**Scientist:** A tryptophan on a helix stands out at this site, with small and greasy side chains nearby. The target is a JAB domain-containing protein from Arenimonas malthae, and the design is a 65-residue minibinder.

Target sequence: MPGVRALIGHLPRSLGRVLFEPRITAVVDTHRQVTATAPEAGGILLGFRRPPHLHVADLTEPLPTDERTRMWFHRNQNGHAQAALRHWERTNRTGDYLGEWHTHPEDWPNPSGKDLREWRMLLLEQRRPLVFLIVGIKGRWVGVGSGSAIAPIECVEVD

Starting binder: DAFKELKELLKKYLGPEFVSEDEIEKAENPDDLVAVIRKYYPDVDEDRIRNLIDALYALLRRRRR

In silico complex, binder last:
Amino acid sequence: MPGVRALIGHLPRSLGRVLFEPRITAVVDTHRQVTATAPEAGGILLGFRRPPHLHVADLTEPLPTDERTRMWFHRNQNGHAQAALRHWERTNRTGDYLGEWHTHPEDWPNPSGKDLREWRMLLLEQRRPLVFLIVGIKGRWVGVGSGSAIAPIECVEVD
Amino acid sequence: DAFKELKELLKKYLGPEFVSEDEIEKAENPDDLVAVIRKYYPDVDEDRIRNLIDALYALLRRRRR
């Protein structure tokens, strides 16, 4: 069942859905901070905007040059931006940057005040909906941001 | 400077075969880059090019803390 099922959520006040291909959750779950010294992981989410839907089809993972501690993750240099450009090229210029993911060391994660502030700044610059994924030890938190609003969404695994 | 990094990224991956490196270098702001890329990718909607440029610029300006 794990790794072969998509993850789907409904966008607030919309007929749209967010779809995560099964590989997305399979990969991010390998980064859960299950040991006392496990560093925070993160990356960007990539895929397609097919209004009213968002389709997460790829992601980046921590790069060797990224700065990481248990409590924070800094993307270093342009490696993740390079991945976004390559995704655009490989998808015949239809692919898009959809948002970001990272891990929290608690079982059932919620965004921090810092997370929300950073996401609001990013949303101002992008002027498009973004998807946010936090992976805890036992659960995941998924949200969508649009304009100045960020709202959690309930996701379910489907065949 | 994130904008300089953006120009270098675009030159590396879209030049020399796809987009003029000189035109990328002359760009002074993101709108200029959109116009340059649009010239060389006329079949791609301007919104997709703008979304790409905006995303790359944001990624280069920000670090997740």
């Amino acid at each position: 069942m794990p790794g072969v099922r998509a993850l789907i959520g409904h966008l607030p006040r919309s007929l749209g859905r967010v779809l995560f291909e099964p590989r997305i959750t399979a990969v991010v779950d390998t980064h859960r901070q299950v040991t006392a010294t496990a560093p925070e992981a993160g990356g960007i989410l990539l895929g397609f905007r097919r209004p009213p839907h968002l389709h997460v089809a790829d992601l980046t993972e921590p790069l060797p040059t990224d700065e990481r501690t248990r409590m924070w993750f800094h993307r270093n240099q342009n490696g993740h931006a390079q991945a976004a450009l390559r995704h655009w090229e490989r998808t015949n210029r239809t692919g898009d940057y959809l948002g970001e993911w990272h891990t929290h060391p608690e079982d059932w994660p919620n965004p921090s005040g810092k997370d929300l502030r950073e996401w609001r700044m990013l949303l101002l610059e992008q002027r498009r909906p973004l998807v946010f994924l936090i992976v805890g030890i036992k659960g995941r938190w998924v949200g969508v941001g649009s304009g100045s609003a960020i709202a959690p969404i309930e996701c379910v695994e489907v065949d | 400077d994130a904008f300089k990094e953006l120009k270098e990224l675009l030159k590396k991956y879209l030049g020399p075969e796809f987009v003029s490196e000189d035109e990328i270098e002359k760009a002074e702001n993101p709108d200029d880059l959109v116009a340059v890329i649009r010239k060389y990718y006329p079949d791609v909607d301007e919104d997709r090019i703008r979304n790409l440029i905006d995303a790359l610029y944001a990624l280069l300006r920000r670090r997740r803390r």

How do they meet?

**Colleague:** That tryptophan is the target's W88. The binder's fourth helix lays L52, L56 and L59 across a target patch formed by W88, L85, A81, Y97 and I44, while its first helix reaches the target's Q82, L85 and E89. All structures and binding effects here are computed and would need testing by experiment.

**Scientist:** So if I introduce N51→F, L59→R and L60→A into the binder, does binding go down?

**Colleague:** Yes, predicted binding drops sharply. In the starting design, our reference, N51 hydrogen-bonds to target R128, L59 nestles among target I44, A81 and Y97, and L60 covers target N78 and A81. The variant cannot be placed reliably. Burying a charge at 59 is a plausible cause, though the edits aren't separated.

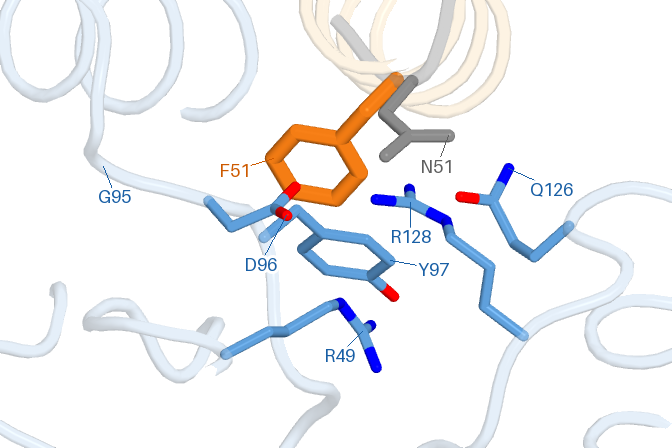
N51→F near target Q126 and R128, with the variant laid onto the earlier pose, the old side chain gray, the new one orange and target residues blue. Here and below, any dashes link polar atoms that lie close in one sampled model; some don't hold up in repeat predictions, and the text doesn't count them.

**Scientist:** Explain what L14→S, I49→M and L56→H do to binding.

**Colleague:** They severely impair predicted binding, leaving no trustworthy pose. In the reference, L14 rests against target E89, I49 grazes target W88, and L56 covers target A81 and L85. That last surface is nonpolar, so histidine probably suits it poorly.

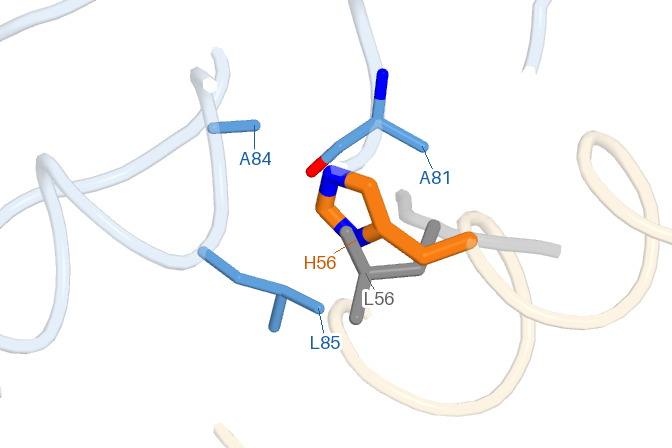
L56→H beside target A81, A84 and L85.

**Scientist:** Would you keep the variant with Y13→W, R48→K and A55→I, or drop it?

**Colleague:** Drop it; modelled binding suffers badly. Position 13 trades its hydrogen bond to target Q82 for one to E89. K48 loses arginine's bond to the target's T94 backbone. I55 reaches target Q126 as well as Y97, but binder D54 loses its backbone bond to Q126. The new contacts apparently don't repay the lost ones.

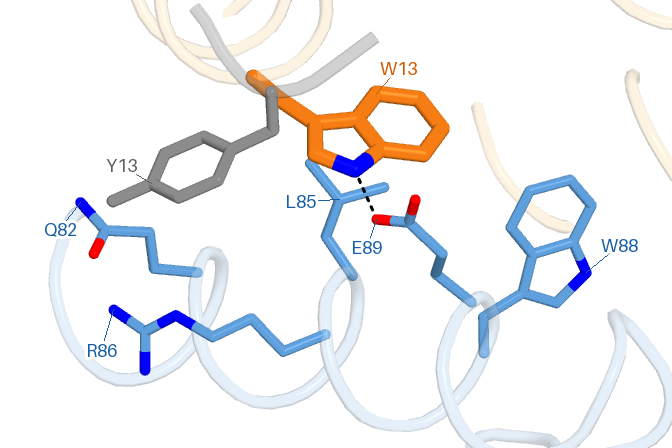
Y13→W among target Q82, L85, W88 and E89.

**Scientist:** If I introduce D54→E, L60→V and R64→D, does binding go down?

**Colleague:** No, it is predicted to hold steady, and the reference stays. Position 54 bonds to target Q126 through its backbone, which glutamate preserves. V60 keeps target N78 but loses A81. D64 removes a positive charge near target K114, yet finds no lasting partner.

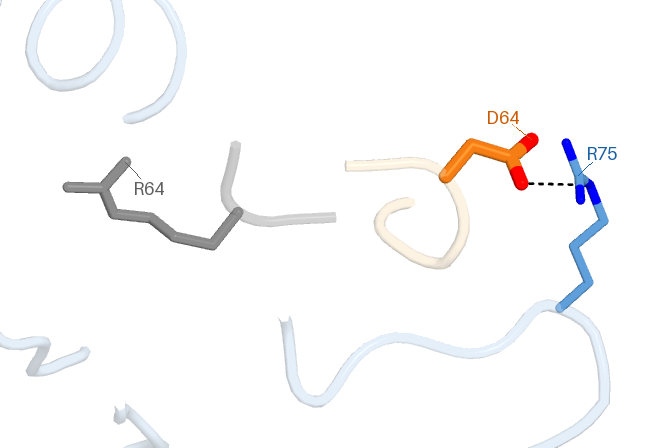
R64→D near target R75, with the old binder laid onto the new pose.

**Scientist:** What do Y13→E, V44→T and A55→S do to binding?

**Colleague:** They enhance predicted binding, and this variant becomes the reference. E13 keeps the hydrogen bond to target Q82 and adds a salt bridge to target R86, despite the like charge of nearby E89. T44, in a loop, hydrogen-bonds to target R93. S55 stays against target Y97 and bonds to target R128, while binder N51 loses its own bond there. Each edit gives a polar neighbour a partner, so any could contribute.

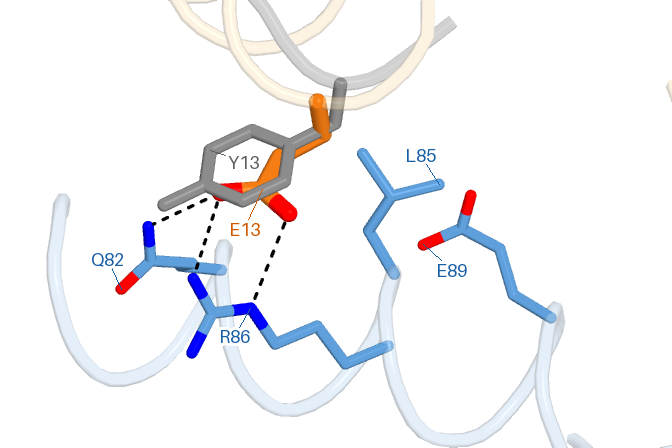
Y13→E with target Q82, L85, R86 and E89.

**Scientist:** Would you keep a variant carrying E13→Q, R62→K and R64→Y?

**Colleague:** Either way; computed binding hardly shifts, so the reference stands. Q13 gives up the salt bridge to target R86. K62 exchanges target Q77 and L122 for salt bridges to E100 and E118, though it nears the target's positive R75. Position 64 remains marginal. Gains and losses may cancel.

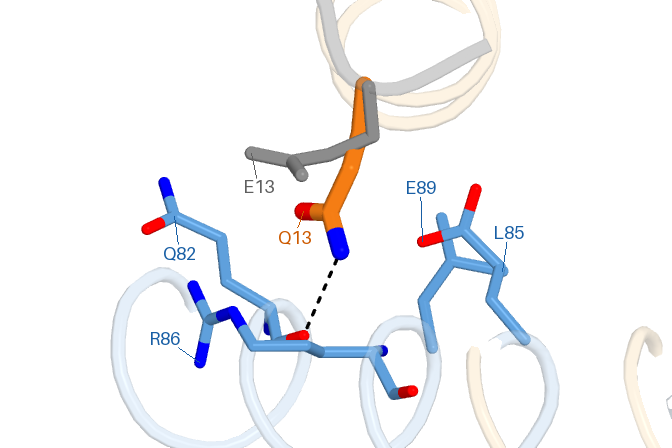
E13→Q with target Q82, L85, R86 and E89.

**Scientist:** Does binding fall with K12→T, L52→V and R61→K?

**Colleague:** No, it holds level in the prediction, and the edits aren't carried forward. T12 loses only a glancing contact with target Q82. The shorter V52 keeps target W88 without reaching L85, and K61 loses the salt bridge to target E125. Binder R48 and I49 gain contacts with W88, which may compensate.

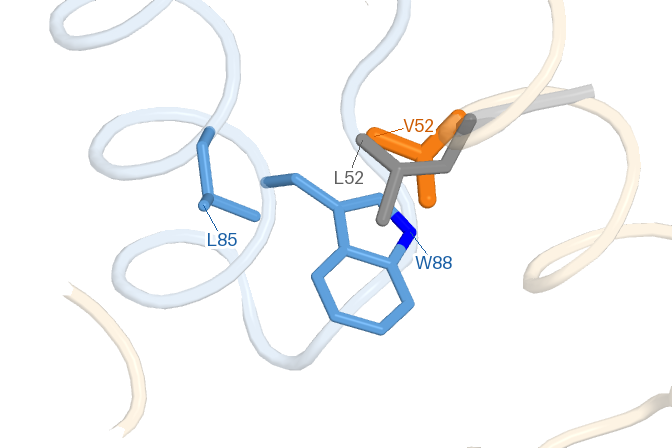
L52→V beside target L85 and W88.

**Scientist:** Explain the effect of L9→I, K12→R and D54→P.

**Colleague:** They greatly impair predicted binding, and no dependable complex emerges. In the reference, L9 lies against target A81, Q82 and L85, K12 skims Q82, and D54's backbone bonds to target Q126. Proline lacks the amide hydrogen a helix needs, so I suspect it distorts the fourth helix.

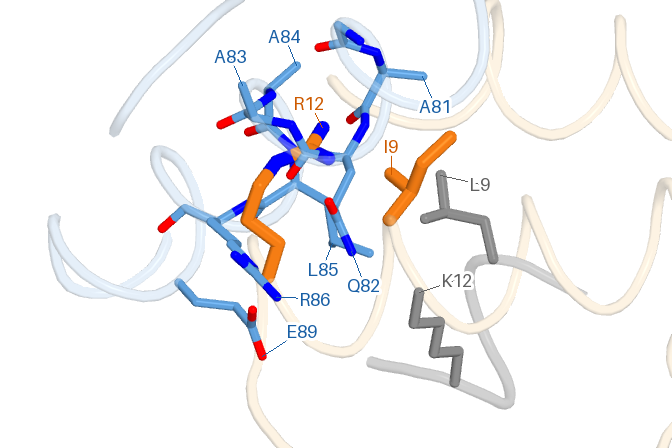
L9→I and K12→R near target A81, Q82 and L85, with the variant laid onto the earlier pose.

**Scientist:** Keep or drop L52→I, S55→T and R64→N?

**Colleague:** Either way; expected binding is about the same, so the reference remains. I52 covers target L85 and W88 as leucine does. T55 retains a hydroxyl beside target Y97, bonding to target Q126 instead of R128. N64, like arginine, makes only faint contacts. Similar chemistry seems to do a similar job.

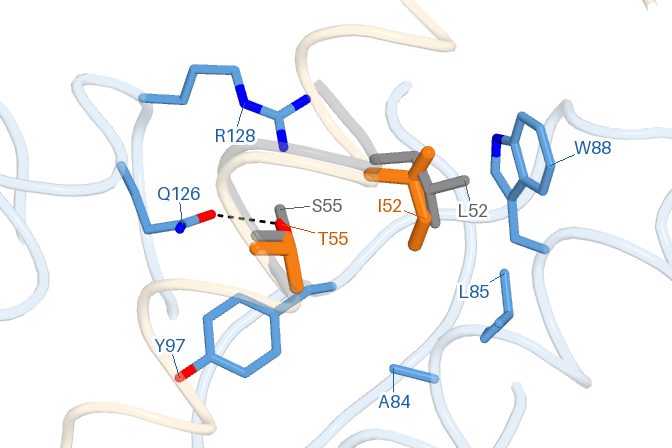
S55→T and L52→I with target L85, W88, Y97, Q126 and R128.

**Scientist:** If I introduce F18→L, L59→F and R64→N, does binding go down?

**Colleague:** Yes, predicted binding falls steeply. L18 loses a light touch on target E89, while N64 gains a hydrogen bond to target E118. F59 keeps leucine's partners and adds target R75, Q77 and H80. These contacts don't explain the drop, although the ring may be too bulky for a comfortable fit.

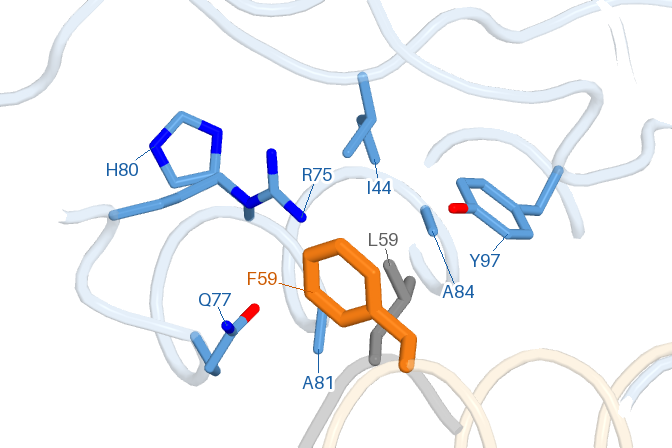
L59→F among target I44, R75, Q77, H80, A81 and Y97.

**Scientist:** What do E13→K, R48→Y and I49→K do?

**Colleague:** They strongly impair modelled binding. K13 still bonds to target Q82 but cannot form the salt bridge with target R86. Y48 loses the bond to the target's T94 backbone, though its own backbone bonds to target W88. K49 loses isoleucine's slight contact with W88. Extra positive charge at 13 and 49 may be unwelcome on this arginine-bearing stretch of the target.

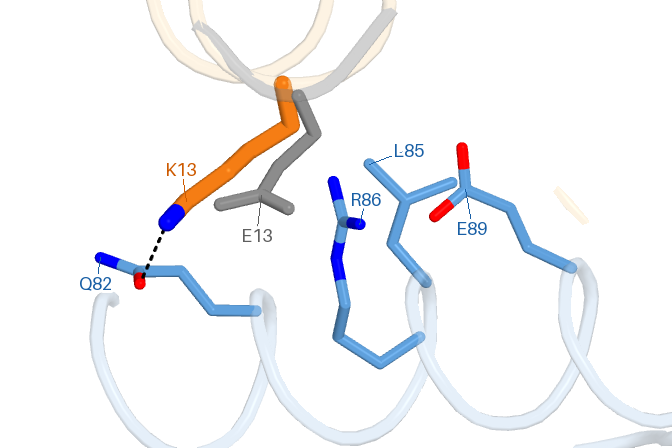
E13→K with target Q82, L85, R86 and E89.

**Scientist:** Would you keep the variant with K12→Y, L52→F and L59→I?

**Colleague:** Drop it; predicted binding suffers. Y12 stays peripheral. F52 still covers target L85 and W88, but binder Y41 loses touch with W88. I59 meets target H80 and no longer reaches target I44, suggesting that shape matters here even when size and greasiness are unchanged.

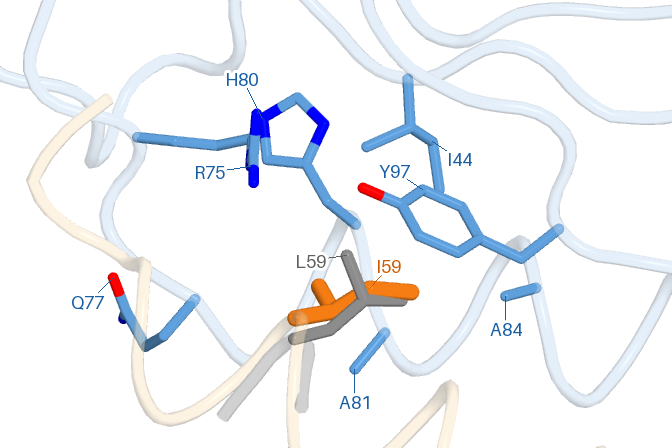
L59→I among target I44, H80, A81 and Y97.

**Scientist:** And with L52→R, D54→L and L59→F, does binding go down?

**Colleague:** Yes, it is predicted to drop. R52 keeps target W88 and forms a salt bridge with target D96, but leaves L85. L54 loses the backbone bond to target Q126, and F59 again spreads toward target R75, Q77 and H80. Binder L9, Y41 and N51 also lose contacts, so the larger side chains may shift the interface.

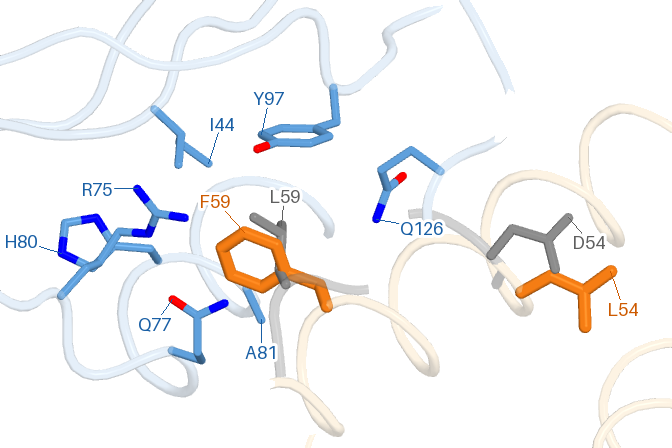
L59→F and D54→L with target I44, Q77, H80, Y97 and Q126.

**Scientist:** Explain what L52→N, L59→D and R64→F do.

**Colleague:** They impair computed binding drastically, and the binder's placement becomes uncertain. R64 only brushes target H74 and Q77 in the reference, whereas the two leucines cover the target's nonpolar patch, from W88 and L85 to I44 and Y97. Burying an amide and a carboxylate there probably costs too much lost hydration.

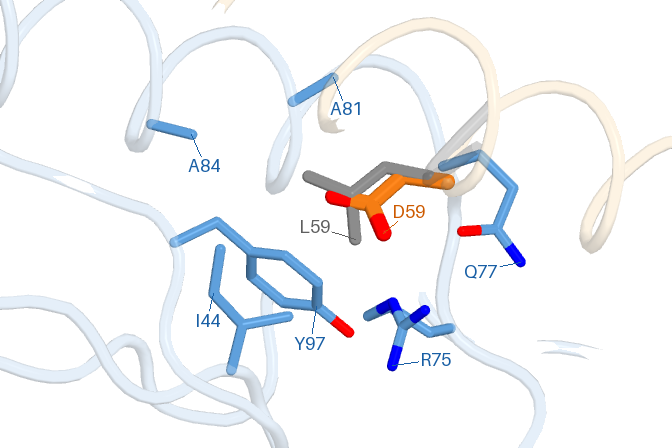
L59→D near target I44, A81 and Y97, with the variant laid onto the earlier pose.

**Scientist:** Would you keep or drop R48→S, L52→I and R61→K?

**Colleague:** Keep them; predicted binding improves, making this the reference. S48 swaps the bond to target T94 for hydrogen bonds to target W88 and the R93 backbone. I52 leaves target L85 but holds W88, now joined by binder I49. K61 keeps the salt bridge to target E125, and binder N51 regains hydrogen bonding to target R128. The edits at 52 and 61 each appear in earlier neutral variants, which points toward S48 without isolating it.

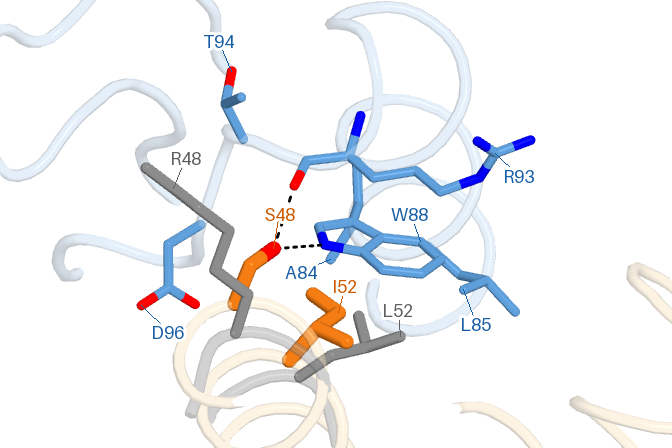
R48→S and L52→I with target L85, W88, R93 and T94.

**Scientist:** If I introduce Y41→H, R62→Q and R63→D, does binding go down?

**Colleague:** No, modelled binding holds steady, and the reference is unchanged. H41 loosens the contact with target R93. Q62 gives up salt bridges to target E100 and E118 but removes a like charge near target R75. Both Q62 and the previously marginal position 63 now hydrogen-bond to target Q77, apparently an even exchange.

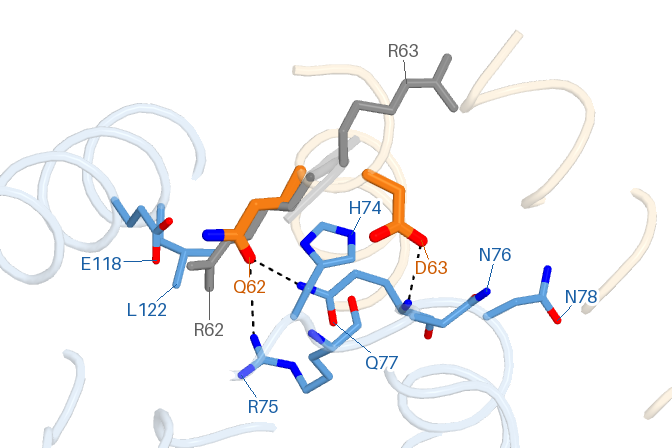
R62→Q and R63→D with target R75, Q77, E118 and L122.

**Scientist:** What do L10→Q, L14→I and L60→E do to binding?

**Colleague:** They impair it heavily in the prediction, with no credible bound arrangement. In the reference, L10 just reaches target L85, L14 leans on target E89, and L60 lies over target Q77, N78 and A81. Glutamate may resist burial there, or glutamine may disturb the binder's own core.

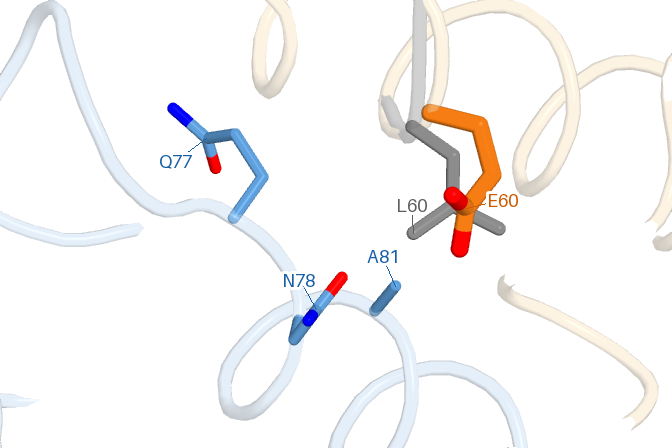
L60→E beside target Q77, N78 and A81.

**Scientist:** Would you keep the variant with S48→E, I52→L and S55→A?

**Colleague:** Drop it; predicted binding suffers greatly. E48 loses serine's hydrogen bonds and brings a negative charge near target D96. L52 regains target L85, but A55 cannot make the bonds that S55 makes in this reference to target D96, Q126 and R128. Binder N51 also loses its bonds to R128. Dismantling this polar network is the likely cost.

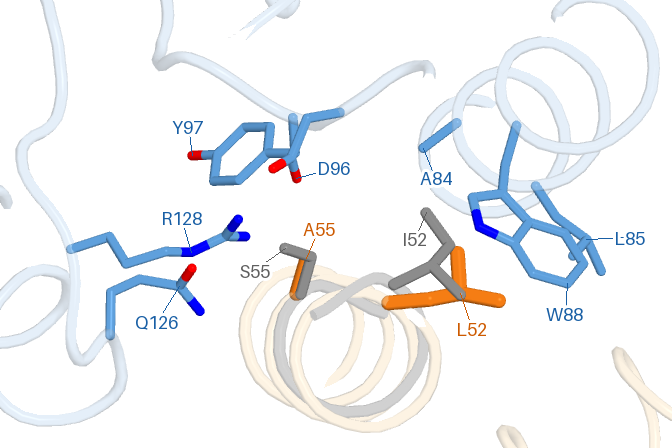
S55→A and I52→L with target L85, W88, D96, Q126 and R128.

**Scientist:** Which design comes out best overall?

**Colleague:** The one carrying Y13→E, V44→T, R48→S, L52→I, A55→S and R61→K. It is predicted to bind far better than the start, with a confidently modelled interface.

Final binder: DAFKELKELLKKELGPEFVSEDEIEKAENPDDLVAVIRKYYPDTDEDSIRNIIDSLYALLKRRRR

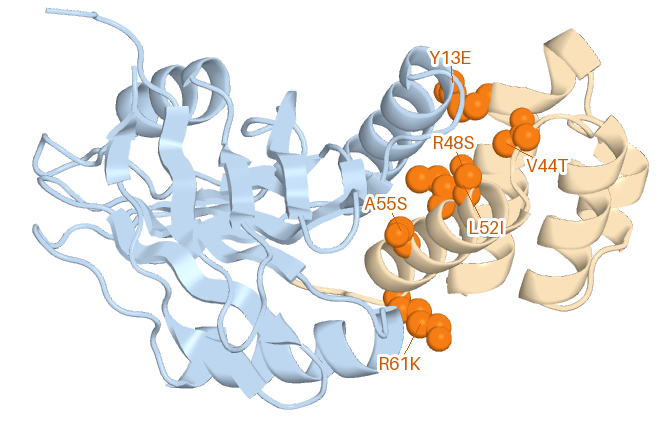
The whole final complex, with the target pale blue, the binder pale orange and side chains that differ from the start as orange spheres.

**Scientist:** So what does this target want from a binder?

**Colleague:** The predictions favor an aliphatic centre with a polar rim, though grouped edits make each preference an inference. Binder L9, L56 and L60 cover the target helix around A81, with L14 farther along at E89. Leucine or isoleucine at 52 suits target W88, and valine is tolerated. Position 59 seems to need leucine against target I44 and Y97, since every variant replacing it fares worse.

At the rim, they favor serine at 48 for target W88 and R93, a small hydroxyl side chain at 55 near target Q126 and R128, and N51 beside R128. Glutamate at 13 suits target Q82 and R86, with glutamine tolerated, while T44 meets target R93 and K61 pairs with target E125. Binder positions 62 to 64 accept varied chemistry.

They argue against charged or polar replacements for the central leucines, an aromatic ring at 59, lysine at 13, an acid at 48, and proline within the fourth helix.